# Substitutions in a nanobody against a bacterial nucleotidyltransferase domain protein

The starting design is a 116-residue nanobody (VHH) with no reliably predicted placement on its target, a bacterial polymerase beta nucleotidyltransferase domain-containing protein. All structures and binding outcomes here are computed, and none has been measured.

Target sequence, possibly one domain of the protein: MISDTEREAIIQCARKFGASRVYLFGSCTQKERGYHDIDIAVEGIPPHRFFKFYAEVMRQLNQPVDVIDLSEQNPLAQLVKERGIVIYG

Starting binder: QVQLQESGGGLVQAGGSLRLSCAASGNTSGINMMGWYRQAPGKEREFVAGIHRGAPTYADSVKGRFTISRDNAKNTVYLQMNSLKPEDTAVYYCAAKKRYGGGLYWGQGTQVTVSS

Predicted starting complex, target first:
């Protein structure tokens, strides 16, 4: 599971960039330690701001991060919504 | 599966111009965003410019001086850098994102050095 500091950083970025919802998914949702990547999915960030959002999240976190944009048609959207943890929105 | 190759970096005096290019090759279908980041010595990597569906976005520090454009037929993105300042000195990285991908593809970087 990601730390409270990491969670708060993601939420602050989401609020700043106007996300409507953020999911956490993948191995970093496990209560066990030992994950390497933070996988998040976002809805509602305007396309022209997505690269800036991605960059700010990368800057705030000490772990590698993958960001999936759910605002477009994405075949992973259903799986993320079924198995992810909503952390914002 | 996507390879990004930057070119156009070099040494230039303050006030000068450079044009960076980044060509995408390999499995390029589905790339919907391309852009540029940079990393100066001892600093965090920062966003410079990006383009999505023809709509450009710029970091505040480069707005008005840099212009991003994309040639979809060549799978190439360009960064025209004018009025260069010593603080623009950095390794510039091309980035690309597929519509359905989780992360970014990165180039190897090209050095830009702006002397006073």
């Amino acid at each position: 599971m990601i730390s409270d500091t990491e969670r708060e950083a993601i939420i602050q970025c989401a609020r700043k960039f106007g996300a409507s919802r953020v999911y956490l998914f993948g191995s970093c949702t496990q209560k066990e330690r030992g994950y390497h990547d933070i996988d998040i999915a976002v809805e509602g960030i305007p396309p022209h701001r997505f690269f800036k959002f991605y960059a700010e999240v990368m800057r705030q976190l000490n772990q590698p991060v993958d960001v999936i944009d759910l605002s477009e048609q994405n075949p992973l959207a259903q799986l993320v919504k079924e198995r992810g943890i909503v952390i914002y929105g | 599966q996507v390879q990004l190759q930057e070119s156009g970096g070099g040494l230039v005096q303050a006030g000068g111009s450079l044009r960076l290019s980044c060509a995408a090759s390999g499995n390029t279908s589905g790339i919907n965003m391309m852009g540029w980041y940079r990393q100066a010595p001892g600093k965090e990597r920062e966003f410079v410019a990006g383009i999505h569906r023809g709509a450009p976005t710029y970091a505040d520090s480069v707005k008005g001086r840099f212009t991003i454009s994309r040639d979809n037929a060549k799978n190439t993105v360009y960064l025209q850098m004018n009025s260069l300042k010593p603080e623009d000195t950095a390794v510039y990285y091309c980035a690309a994102k597929k519509r359905y991908g989780g992360g970014l593809y990165w180039g190897q970087g090209t050095q830009v050095t702006v002397s006073s």

Numbering runs sequentially along each chain and follows no antibody scheme. Each round makes a substitution in the incumbent, the best design so far.

## Round 1: Gly35→Asp

Carrying Gly35→Asp, the binder is predicted to attach less firmly. Neither version settles into a dependable position, so contacts cannot explain the cost of this added charge in CDR1. The starting design remains the incumbent.

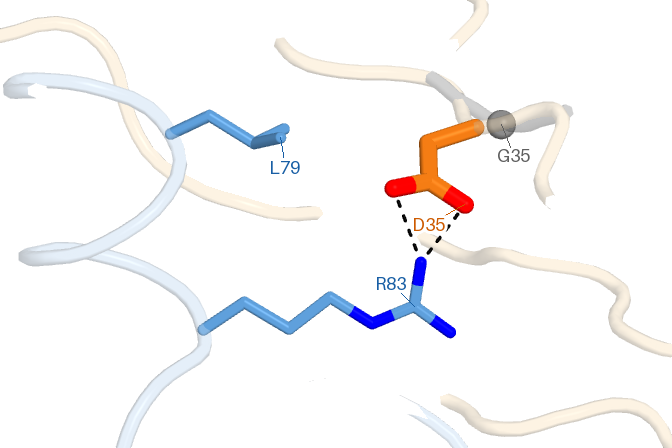
Gly35→Asp, with the old binder laid onto the new pose, the old residue gray, the new one orange and target Leu79 and Arg83 blue. Only one of the repeated predictions is pictured each time, with dashes for its possible hydrogen bonds; the text follows the consensus of the predictions, so the two can differ.

## Round 2: Ala59→Ser

If Ala59→Ser is introduced, binding is expected to stay about the same. The new hydroxyl in CDR2 finds no consistent partner on the target, and alanine stays.

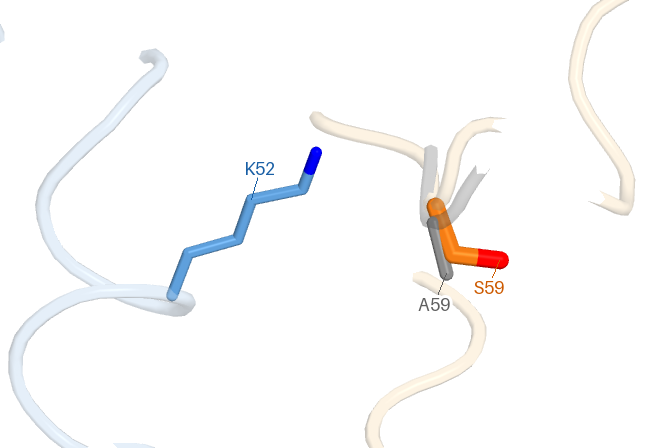
Ala59→Ser, shown with target Lys52.

## Round 3: Thr57→Ala

Thr57→Ala is predicted to enhance affinity. The binder now takes a defined position, with this CDR2 alanine resting against target Lys52. Removing threonine's branched, polar side chain may let the loop approach the target helix more easily. This variant becomes the incumbent.

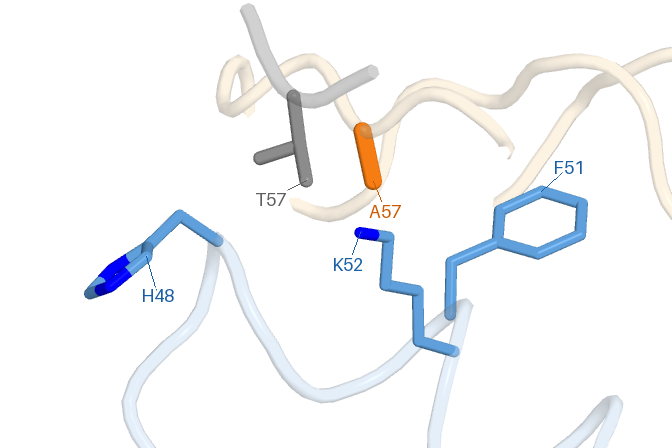
Thr57→Ala, shown with target His48, Phe51 and Lys52.

## Round 4: Arg99→Val

Arg99→Val gives roughly equal predicted affinity. Both residues at this CDR3 position lie against target Glu72 and make a backbone hydrogen bond to target Asn74, contacts that apparently need no positive charge. Arginine stays.

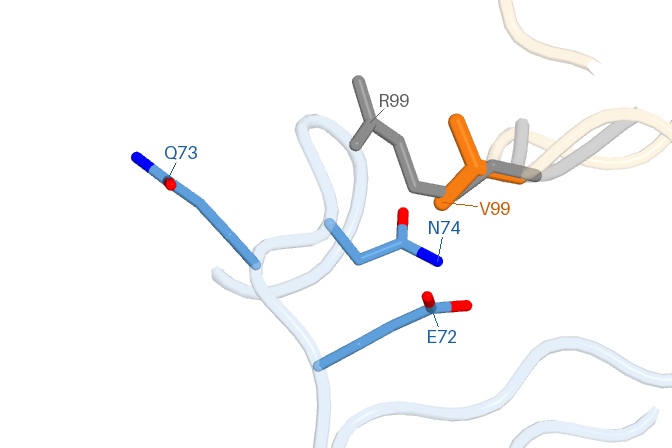
Arg99→Val, shown with target Glu72, Gln73 and Asn74.

## Round 5: Gly50→Phe

With Gly50→Phe introduced, predicted affinity falls sharply. The CDR2 glycine just grazes target Phe51, and with phenylalanine the binder loses its defined placement. There is probably too little room for a ring here, and the substitution is dropped.

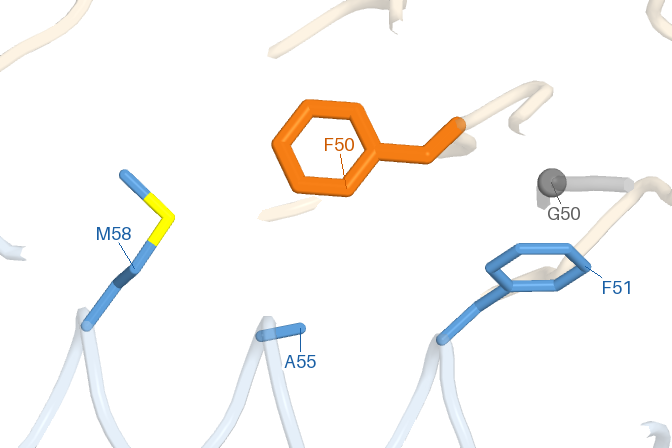
Gly50→Phe, shown with target Phe51, Ala55 and Met58.

## Round 6: Tyr58→Phe

Carrying Tyr58→Phe, the binder is expected to attach about as firmly. This CDR2 residue keeps its backbone hydrogen bond to target Lys52, which needs no ring hydroxyl. Binder Lys97 gains contact with target Ile68, but the incumbent stands.

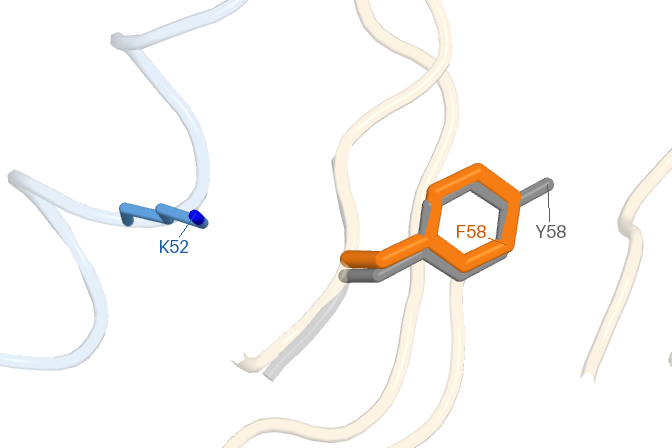
Tyr58→Phe, shown with target Lys52.

## Round 7: Arg53→Ala

If Arg53→Ala is introduced, the predicted verdict is little change. In CDR2, the arginine lies against target Pro47 and Glu72 and forms salt bridges with Asp69 and Glu72, whereas alanine only brushes Pro47 and Glu72. A new contact between binder His52 and target Phe51 may compensate, or the bridges may add little once the cost of shedding water is paid. Arginine stays.

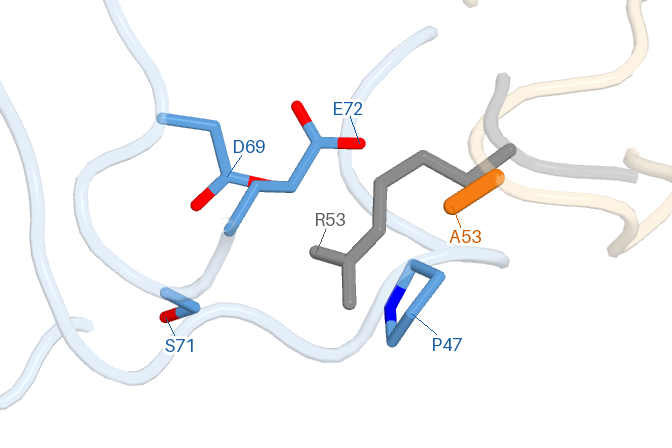
Arg53→Ala, shown with target Pro47, Asp69, Ser71 and Glu72.

## Round 8: Tyr100→Arg

Tyr100→Arg is predicted to lower affinity. The CDR3 tyrosine rests on target loop residues Asn74 and Pro75, while the arginine variant cannot be placed reliably. Aromatic rings stack well against proline, and a flexible, charged chain is probably a poor replacement. Tyrosine stays.

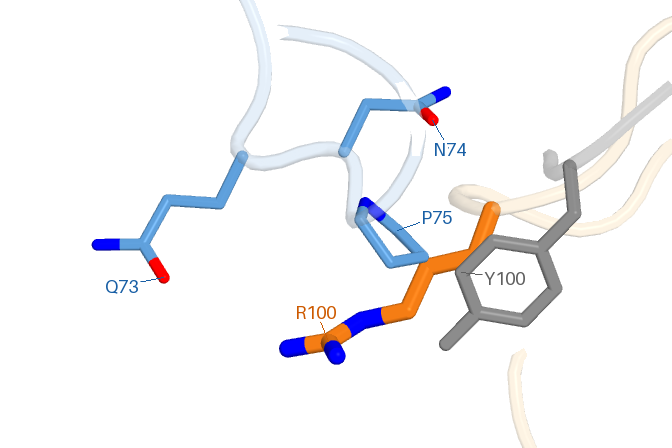
Tyr100→Arg, shown with target Gln73, Asn74 and Pro75.

## Round 9: Gly101→Lys

Gly101→Lys leaves computed affinity about level. The CDR3 glycine skims target Asp66 and Ile68, and lysine similarly skims Val67 and Ile68, forming no salt bridge. Binder Gly102 gains backbone hydrogen bonds to target Tyr54 and the main chain of Val67, without evident benefit. The incumbent stands.

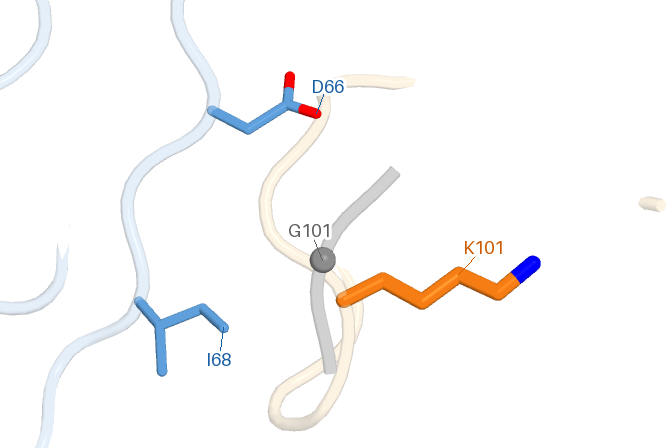
Gly101→Lys, shown with target Asp66 and Ile68.

## Round 10: Met33→Leu

With Met33→Leu introduced, modelled affinity holds about steady. The CDR1 methionine meets the target's aromatic patch of Phe50, Phe51 and Tyr54. Leucine, similarly hydrophobic but shorter, reaches both phenylalanines and loses Tyr54 at no clear cost. It is not adopted.

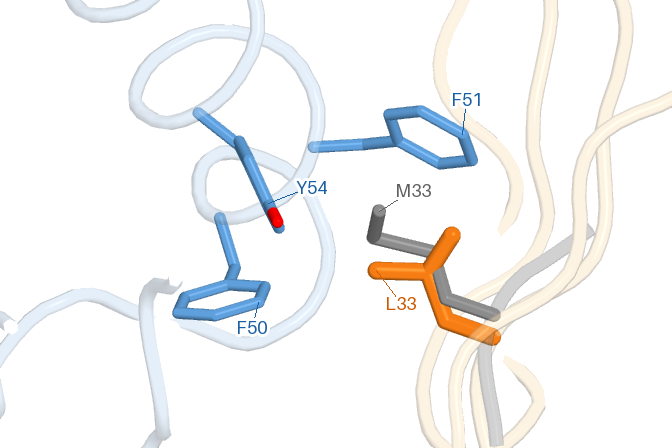
Met33→Leu, shown with target Phe50, Phe51 and Tyr54.

## Round 11: Met33→Gly

Carrying Met33→Gly, the binder is predicted to attach more firmly. Of methionine's contacts, glycine keeps only a faint one with target Phe51. However, binder His52 now meets that ring, and binder Lys97 lies against target Phe50 and Phe51. Binder Tyr37 loses contact with target Phe51, and Lys97 gives up a hydrogen bond to the target's Val67 backbone.

Since leucine changes little, the gain may come from clearing space for neighbours to reach the aromatic patch. Gly33 joins Ala57 in the incumbent.

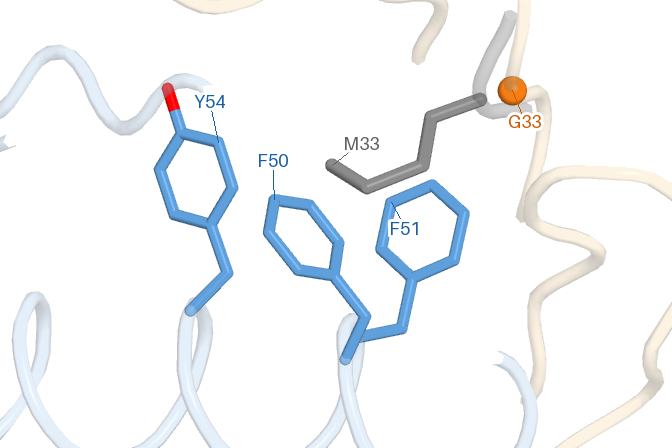
Met33→Gly, shown with target Phe50, Phe51 and Tyr54.

## Round 12: Gly102→Tyr

If Gly102→Tyr is introduced, no real change in binding is expected. This CDR3 position trades a backbone hydrogen bond to target Asp66 for packing against Asp66, Ile68 and Leu76. Binder Tyr37 and His52 gain hydrogen bonds to the target backbone, and binder Ala57 meets target His48. Meanwhile, binder His52 loses target Asp69 and binder Phe47 loses target Ala55. The exchanges seem to cancel, and glycine stays.

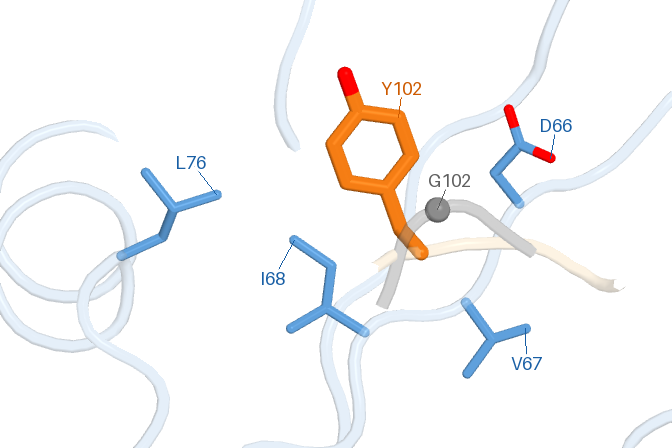
Gly102→Tyr, with the old binder laid onto the new pose and target Asp66, Val67, Ile68 and Leu76 drawn.

## Round 13: Leu104→Thr

Leu104→Thr is computed to be affinity-lowering. The CDR3 leucine sits against target Tyr54 and Met58, whereas threonine offers just a hydrogen bond to Tyr54. Binder Lys97 leaves target Phe51 for a salt bridge with Asp66 and a hydrogen bond to the Val67 backbone. These polar gains apparently cannot replace the hydrophobic packing, and leucine stays.

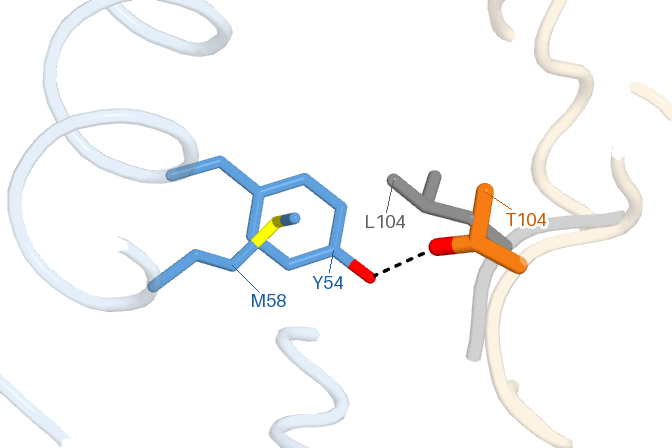
Leu104→Thr, shown with target Tyr54 and Met58.

## Round 14: His52→Tyr

His52→Tyr brings a large predicted affinity gain. Both CDR2 residues contact target Pro47, Phe50 and Phe51 and hydrogen-bond to Asp69, though tyrosine no longer presses against that aspartate. Its larger ring may suit the nonpolar cluster better while its hydroxyl reaches the carboxylate.

Wider shifts may also contribute. Binder Tyr37 gains a hydrogen bond to the target's Phe51 backbone, and binder Glu44 and Ala57 meet target Arg59 and His48, respectively. The binder loses Asp60's salt bridge to target Lys52, Phe47's contact with target Ala55 and Lys97's with target Phe51. Tyr52 joins the incumbent.

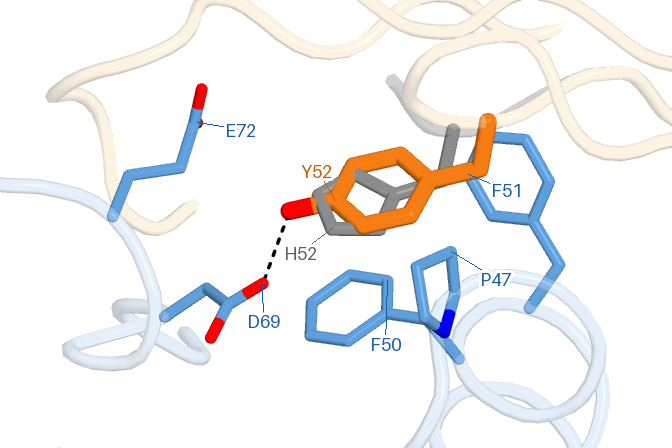
His52→Tyr, shown with target Pro47, Phe50, Phe51, Asp69 and Glu72.

## Round 15: Arg53→Tyr

With Arg53→Tyr introduced, predicted affinity drops steeply. The binder sits differently, with tyrosine against target Phe51 and Tyr54, away from arginine's partners Pro47, Asp69 and Glu72. Because alanine is tolerated in round 7, albeit in an earlier incumbent, lost salt bridges alone are an unlikely explanation. The rigid ring may fit the original site poorly. Arginine stays.

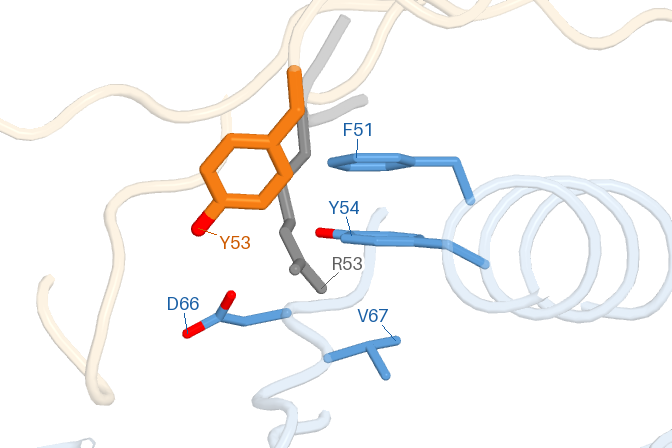
Arg53→Tyr, with the old binder laid onto the new pose and target Phe51, Tyr54, Asp66 and Val67 drawn.

## Round 16: Ala57→Gly

Carrying Ala57→Gly, the binder is predicted to hold with similar firmness. Contact with target His48 thins, and binder Tyr58 loses its hydrogen bond to target Lys52. In return, binder Lys63 moves away from that like charge, binder Glu44 forms a salt bridge with target Arg59, and binder Tyr52 and Lys97 gain packing on target Asp69 and Phe51, respectively. Small size seems to be the main need here. Alanine stays.

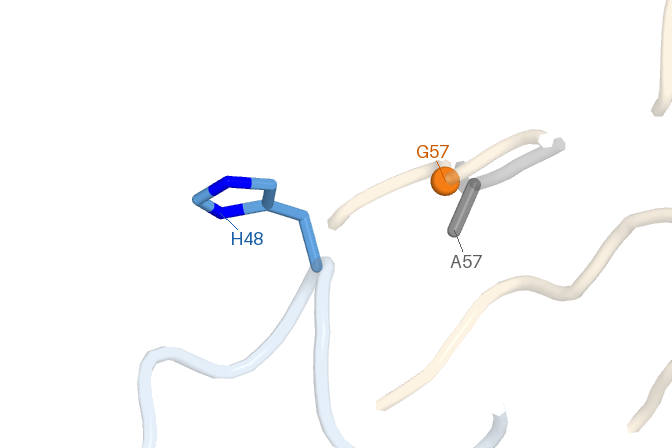
Ala57→Gly, shown with target His48.

## Round 17: Tyr58→Trp

If Tyr58→Trp is introduced, predicted binding is essentially unchanged. The backbone hydrogen bond to target Lys52 persists, as it does with phenylalanine, suggesting that the choice of ring matters little. Binder Lys63 no longer sits close to that lysine, but the incumbent stands.

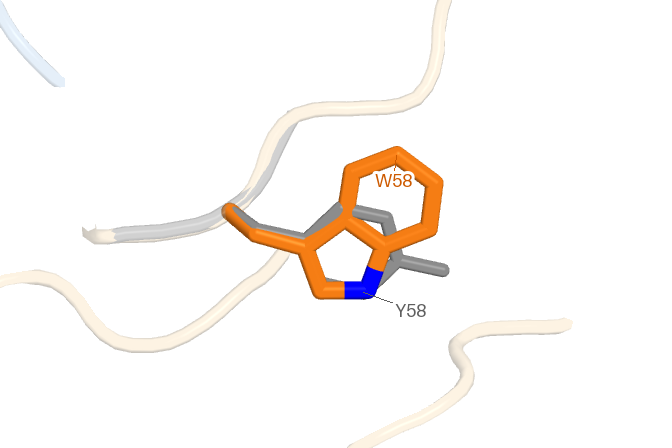
Tyr58→Trp, with no target residue near enough to be drawn.

## The final design: Met33→Gly, His52→Tyr and Thr57→Ala

The best design overall carries these three substitutions. It has a confidently modelled interface and is predicted to bind far better than the start.

Final binder: QVQLQESGGGLVQAGGSLRLSCAASGNTSGINGMGWYRQAPGKEREFVAGIYRGAPAYADSVKGRFTISRDNAKNTVYLQMNSLKPEDTAVYYCAAKKRYGGGLYWGQGTQVTVSS

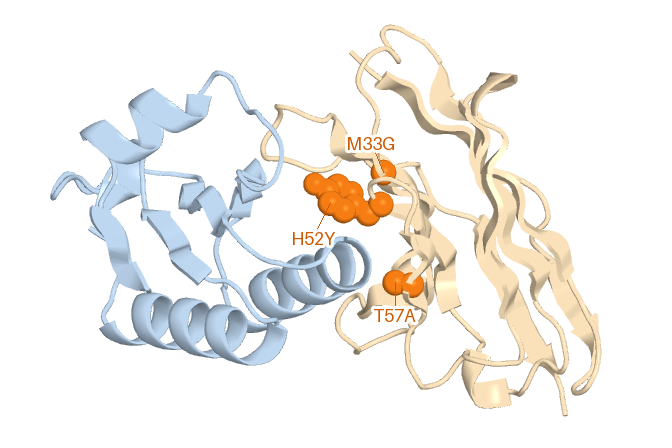
The whole final complex, with the target pale blue, the binder pale orange and the side chains that differ from the start as orange spheres.

## What this target wants from a binder

The predictions favor covering the target's nonpolar helical face, from Pro47 to Met58. On the binder, Tyr52 supplies a ring for target Pro47, Phe50 and Phe51, plus a hydrogen bond to Asp69. Hydrophobic Leu104 covers target Tyr54, and framework aromatics Tyr37, Phe47 and Trp106, none of them varied, extend the contact. Beside the helix, binder Tyr100 sets a ring against target Asn74 and Pro75, while binder Gly102 pairs its backbone with target Val67.

Small residues are favored at binder positions 33, 50 and 57: glycine at the first two, and alanine or glycine at the third. Binder Arg53 and Arg99 complement the target's acidic edge around Glu72, although alanine at 53 and valine at 99 each do about as well where tried.

The predictions argue against a bulky ring at binder position 50 or 53, arginine in place of the ring at 100, a small polar residue at 104 and, for reasons the contacts do not reveal, aspartate at 35.